The target was VacJ: MYFVDRSVAVIKPKEPFLNWLNNVPGNDTDLTLDSLRADCTVILLPEFTDPEEGVSRIDDMADQLFKIELASWYEDEALWPTDRSLKAFWEWFDVEIHSTVLDSVDEDIHNYPAAEL

The starting nanobody, numbered sequentially along its chain, was: EVQLVESGGGVVQPGGSLRLSCAASGFPLSFYPNYWYRQAAGIERELIASIGIKGLTAYVDSVKGRFTISRDNSENTMYLQMNSLRAEDTGLYYCATSSPDPGDPDKVWGQGTLVTVSS

Every structure and outcome here was a computational estimate, and none was measured at the bench.

## Variant 1: P105T

Let's begin in the binder's CDR3, where P105T replaced a proline that had no stable contact with the target. The substitution was predicted to be neutral, and the starting design stayed in place. Threonine found no lasting partner either, so its hydroxyl probably had little to offer here.

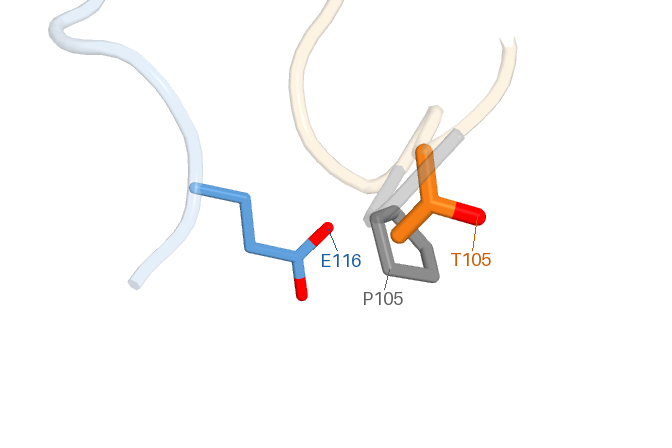
P105T is shown with the old side chain in gray, the new one in orange and target E116 in blue. Each close-up shows one of several predicted models, with close polar atoms joined by dashes; some don't hold up in repeat predictions, and the text doesn't count them.

## Variant 2: P28V+L56R

P28V+L56R changed a CDR1 proline resting on target Y112 and a CDR2 leucine lying against target T29 and W73. Predicted affinity decreased, and the pair was dropped. The complex could not be modelled with confidence. Losing the proline ring or putting a charge in a nonpolar contact might each have hurt, but we cannot separate them.

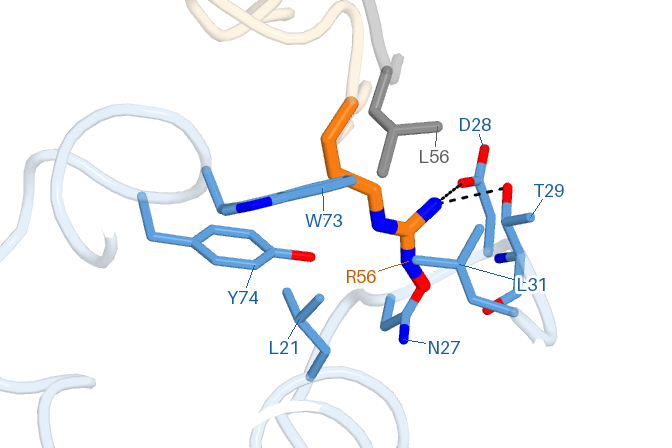
L56R is shown among target residues including T29, W73 and Y74.

## Variant 3: K107Q

K107Q removed the charge from a CDR3 lysine that only grazed target E75. Predicted affinity was essentially unchanged, so lysine stayed. Glutamine made no persistent contact. Opposite charges can look important, but this pair was probably too loosely associated to matter.

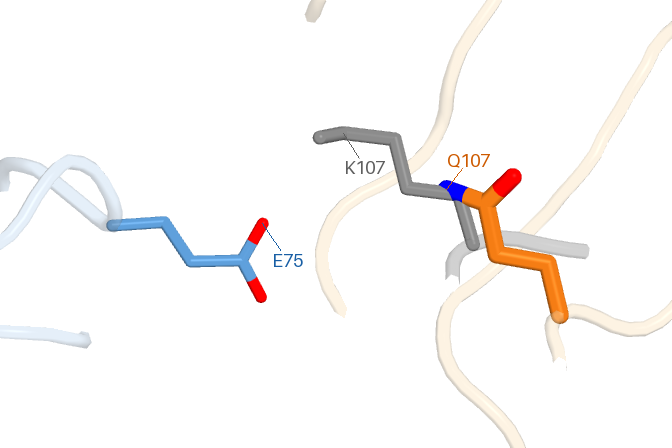
K107Q appears beside target E75.

## Variant 4: G26D+Y32V

Both substitutions in G26D+Y32V fell in CDR1, where G26 brushed target Y112 and Y32 hydrogen-bonded to the backbone of target P113. The predicted effect was negative, and neither was kept. No reliable binding geometry emerged. Valine lacks tyrosine's reach and hydroxyl, which offers one explanation, although the aspartate may have contributed.

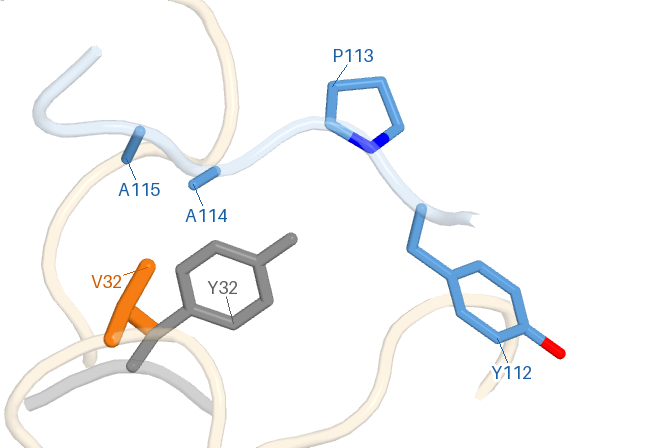
Y32V is drawn with target Y112 through A115.

## Variant 5: Y32I+D104R

Y32I+D104R replaced that same tyrosine, the partner of target P113, along with a CDR3 aspartate that had no regular target contact. The pair was predicted to be deleterious and was set aside. The binder's placement was again uncertain. An isoleucine side chain cannot hydrogen-bond, but the charge reversal could also have been responsible.

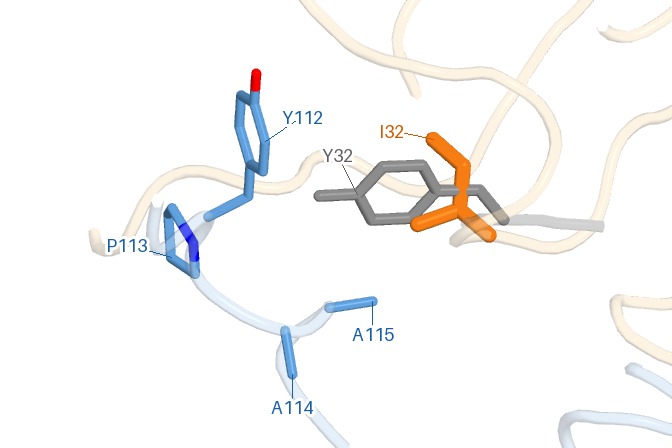
Y32I is shown alongside target Y112, P113, A114 and A115.

## Variant 6: K54R

Now consider K54R in CDR2. The lysine lay against target W73 and hydrogen-bonded to target T41 and the backbone of D39. Predicted affinity increased, making this the best design so far.

Arginine preserved those contacts, added a salt bridge to target E69, and both packed against and hydrogen-bonded to target S72. A backbone-to-backbone bond with S72 also passed from binder I53 to R54. Why might such a conservative change help? Arginine carries the same charge as lysine, but its broad guanidinium group can probably satisfy more of the surrounding oxygens at once.

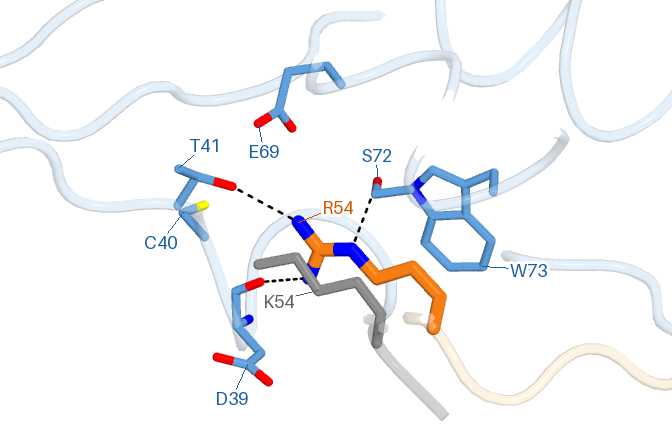
K54R is shown with target D39, T41, E69, S72 and W73.

## Variant 7: G26M+I53N

With R54 in place, G26M+I53N altered the CDR1 glycine at the edge of target Y112 and a CDR2 isoleucine packed against target S72. The predicted effect was negative, and both were discarded. There was no trustworthy model of the contacts. A polar asparagine may have unsettled the packing beside R54, though its effect was not isolated.

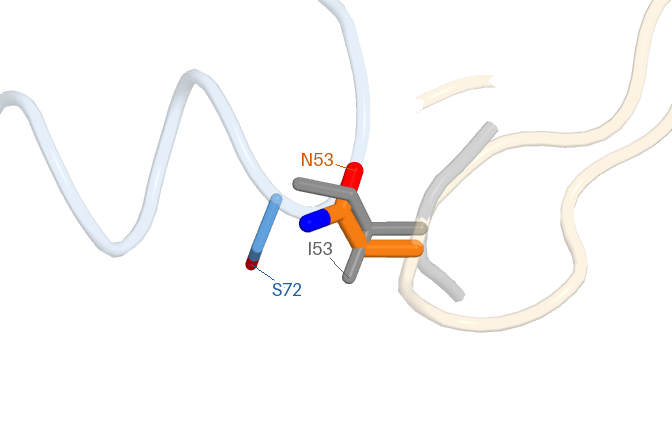
I53N appears next to target S72.

## Variant 8: G26K

G26K put a long, charged side chain on the glycine that skimmed target Y112. It was predicted to be neutral and was not carried forward. Lysine made equally slight contact with Y112, suggesting a peripheral position with room to spare.

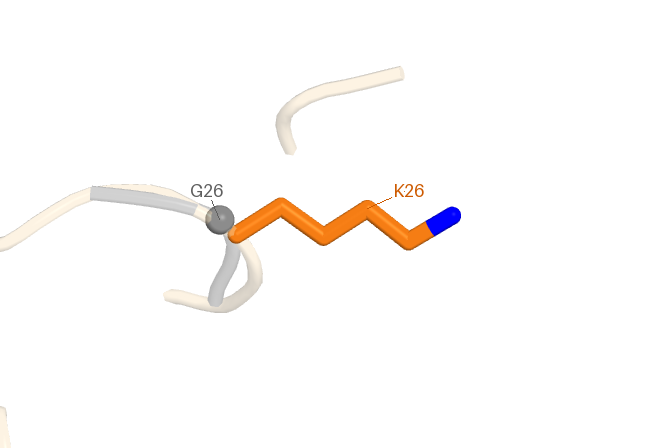
G26K is shown with no target residue near enough to draw.

## Variant 9: I53P

I53P changed only the CDR2 isoleucine that leaned on target S72. Predicted affinity fell, so isoleucine remained. The modelling gave no dependable arrangement to inspect. Proline restricts the backbone and removes its amide hydrogen, and either could have disturbed a loop that bonded to the target through its main chain.

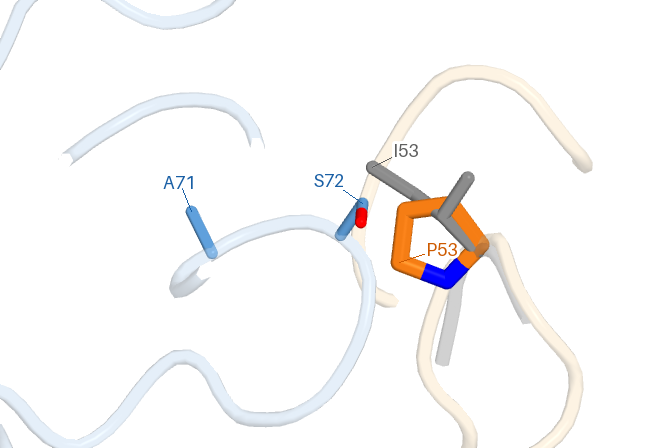
I53P is drawn with target A71 and S72.

## Variant 10: P28N

Back in CDR1, P28N replaced the proline that sat against target Y112. This was predicted to be strongly deleterious and was rejected. The binder could not be placed confidently, so the reason is an inference. Proline packs well on aromatic rings and stiffens a loop, and asparagine would do neither as well. The earlier decline with P28V+L56R was consistent with that reading.

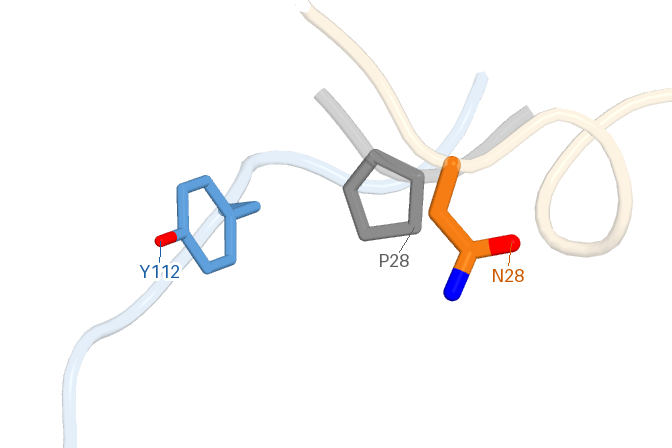
P28N is shown beside target Y112.

## Variant 11: L29I

One position along, L29I exchanged a leucine with no sustained target contact for its isomer. Predicted affinity held level, and leucine was retained. Isoleucine did not engage the target either, and presumably filled a similar hydrophobic role within the binder.

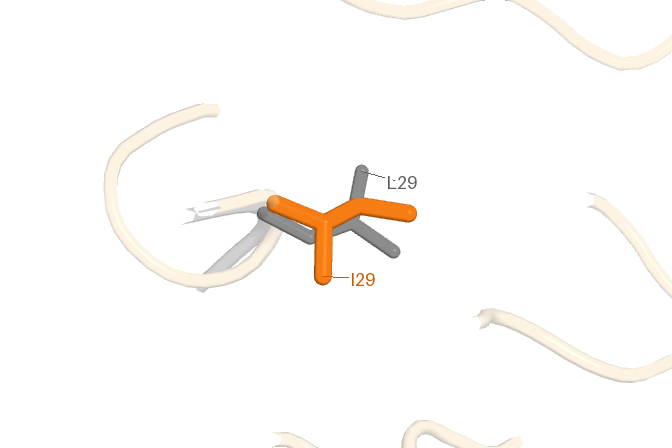
L29I appears without target residues, as none lay close enough.

## Variant 12: G26V

G26V introduced a branched side chain at the CDR1 glycine bordering target Y112. The predicted effect was neutral, leaving the best design so far unchanged. Valine, like lysine before it, hardly reached Y112. With such different residues tolerated, this position seemed to contribute little.

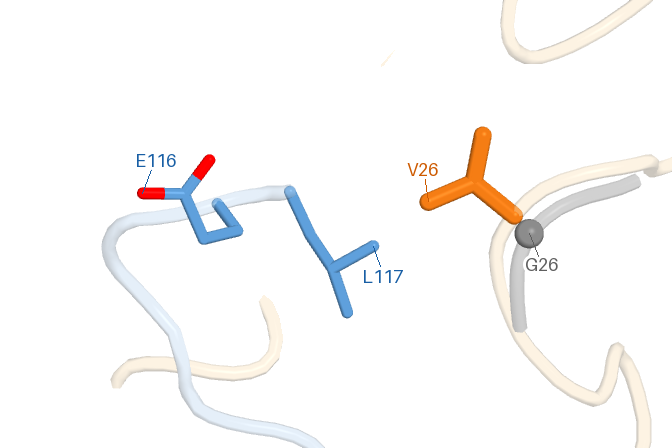
G26V is shown with target E116 and L117.

## Variant 13: G52S

In CDR2, G52S gave a small polar side chain to a glycine in marginal contact with target S72. It was predicted to be beneficial and joined K54R in the best design so far. Serine hydrogen-bonded to the backbone of target S72 and nestled against W73. It probably filled a small gap while bringing a hydroxyl within reach of the target's main chain.

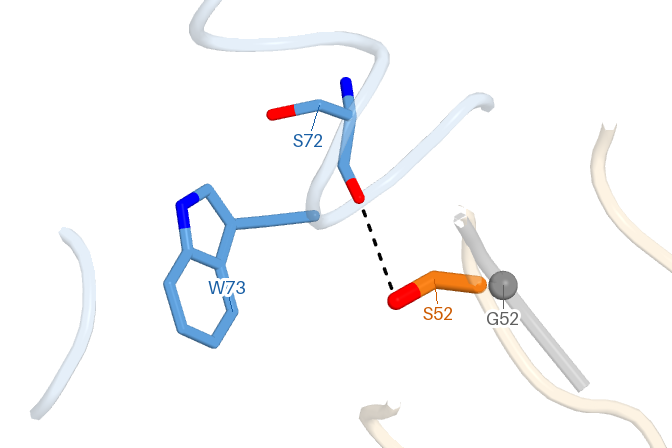
G52S is drawn with target S72 and W73.

## Variant 14: P33F

P33F placed an aromatic ring where a CDR1 proline had packed against target E75. Predicted affinity decreased, and proline stayed. Phenylalanine still touched E75 and also reached target Y74, so the contacts alone did not explain the loss. Its bulk may have strained the fit. Notice that touching more of the target did not guarantee a better prediction.

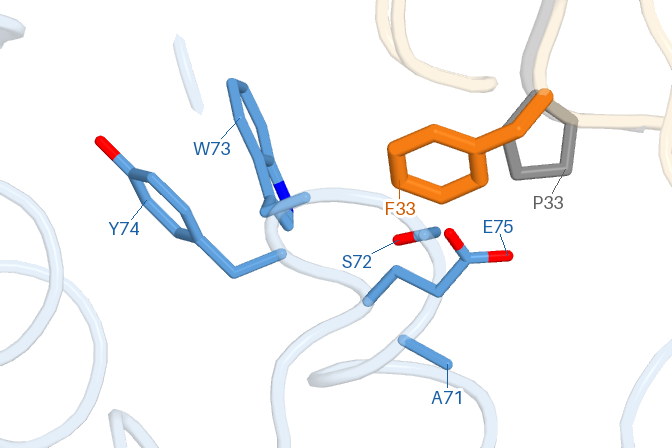
P33F is shown against target A71 through E75.

## Variant 15: P100L+P102L

P100L+P102L replaced CDR3 prolines near target P113, which P100 scarcely met and P102 rested on. The pair was predicted to be neutral and was not adopted.

Yet the binder shifted on the target. L100 formed a backbone-to-backbone hydrogen bond with target A114, and L102 settled against target K67. Binder Y32 and T97 gained packing on target L117, while binder S99 bonded to the backbone of target A115. Those gains may simply have offset the loss of the prolines' rigidity and packing.

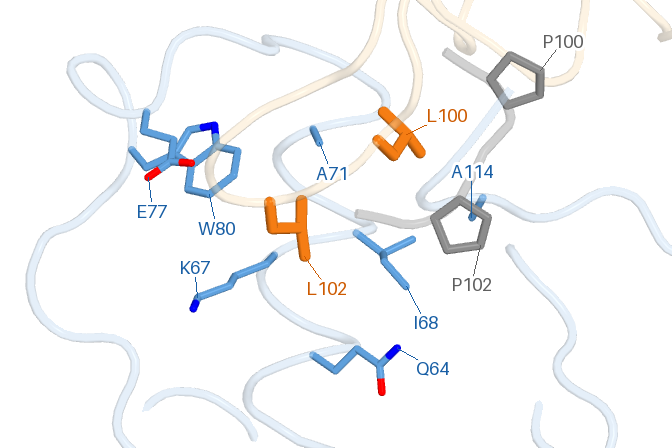
P100L+P102L is shown with the old binder overlaid on the new pose, among target residues including K67 and A114.

## Variant 16: Y32M+S98H

Y32M+S98H changed the CDR1 tyrosine bonded to the backbone of target P113 and a CDR3 serine hydrogen-bonded to target E75. Predicted affinity dropped sharply, and neither was retained. Histidine maintained a bond to E75, whereas methionine packed on target A115 and lost the bond to P113. Every variant lacking Y32 had fared worse, but each carried another substitution, and here the larger histidine could also have been costly.

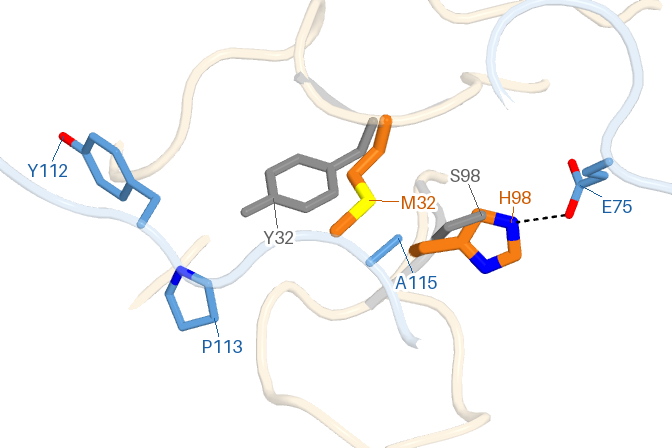
Y32M+S98H appears with target E75, Y112, P113 and A115.

## Variant 17: L56A+S98P

L56A+S98P shortened the CDR2 leucine, by then lying against target W73 and Y74, and replaced the serine bonded to target E75. The predicted effect was positive, and both entered the best design so far.

Alanine still touched W73 and Y74, while proline gave up the E75 bond and packed against target A115. Binder R54 also switched its salt bridge from target E69 to D39. A smaller residue may have let CDR2 sit more comfortably, or proline may have steadied CDR3. Since they arrived together, we can credit only the pair.

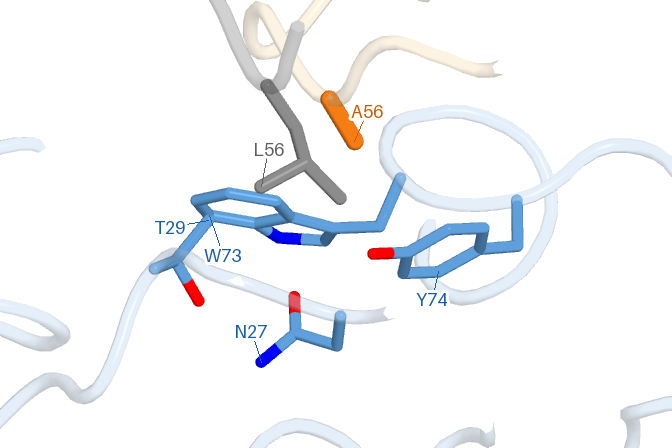
L56A is shown with target N27, T29, W73 and Y74.

## Variant 18: Y35T+S52M

Y35T+S52M altered a CDR1 tyrosine that packed on and hydrogen-bonded to target E75, plus the CDR2 serine, which now bonded to the backbone of target S72 and W73. The pair was predicted to be strongly deleterious and was dropped. Threonine had no stable hold on the target, and methionine touched W73 and E75 without serine's hydrogen bonds. Lost polar contacts at either site, or both, probably accounted for the decline.

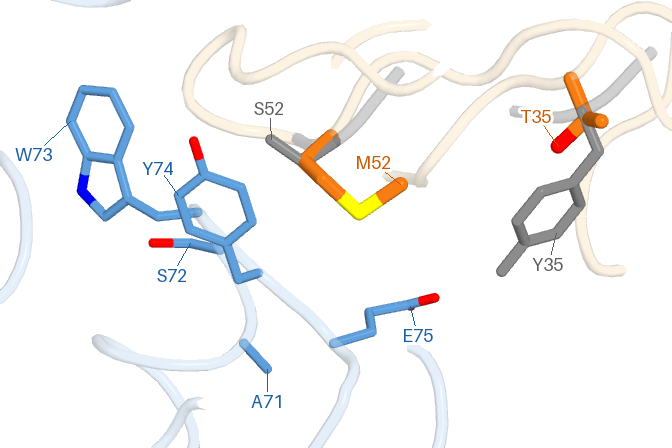
Y35T+S52M is drawn with target A71 through E75.

## Variant 19: P33G

P33G removed the CDR1 proline ring that rested against target E75. Predicted affinity stayed about the same, and proline was kept. Glycine made only glancing contact with E75. Compare this with P33F: the ring seemed dispensable, which made excess bulk the likelier problem with phenylalanine.

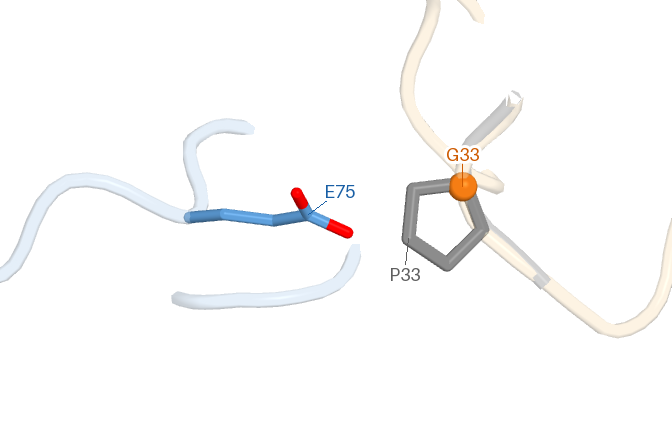
P33G appears beside target E75.

## What the predictions favored

The best design overall carried G52S+K54R+L56A+S98P. Its predicted binding was far better than that of the starting nanobody, and its interface was modelled with confidence.

Its sequence was: EVQLVESGGGVVQPGGSLRLSCAASGFPLSFYPNYWYRQAAGIERELIASISIRGATAYVDSVKGRFTISRDNSENTMYLQMNSLRAEDTGLYYCATPSPDPGDPDKVWGQGTLVTVSS

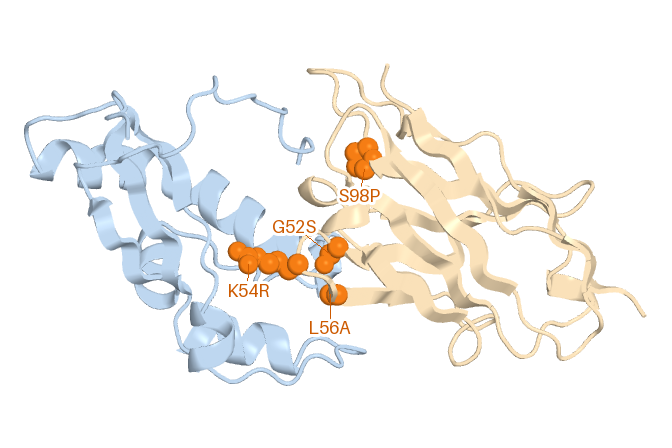
The whole complex is shown with the target in pale blue, the binder in pale orange and the side chains of G52S+K54R+L56A+S98P as orange spheres.

So what did VacJ want from a binder? Around target S72, W73 and Y74, the predictions favored a closely fitting CDR2. That meant a small hydrogen-bonding serine at 52, isoleucine at 53 with its backbone free to bond, and arginine at 54 reaching target D39 and T41. Alanine at 56 was favored in combination with proline at 98, which met target A115.

Along target Y112 through E116, the preferred binder residues were mostly rings. F27, P28 and F31 gathered around target Y112, Y32 bonded to the backbone of target P113, and P102 packed on that same proline, with the backbone of G103 bonding to target E116. At target E75, the best design kept a hydrogen-bonding tyrosine at 35 and a compact residue at 33.

The substitutions tried singly at binder positions 26, 29, 105 and 107 made little difference. The predictions argued most directly against asparagine in place of P28, proline at 53 and a bulky ring at 33. With the caution that the evidence came from paired substitutions, they also argued against giving up Y32 or Y35, or placing methionine at 52, asparagine at 53 or arginine at 56.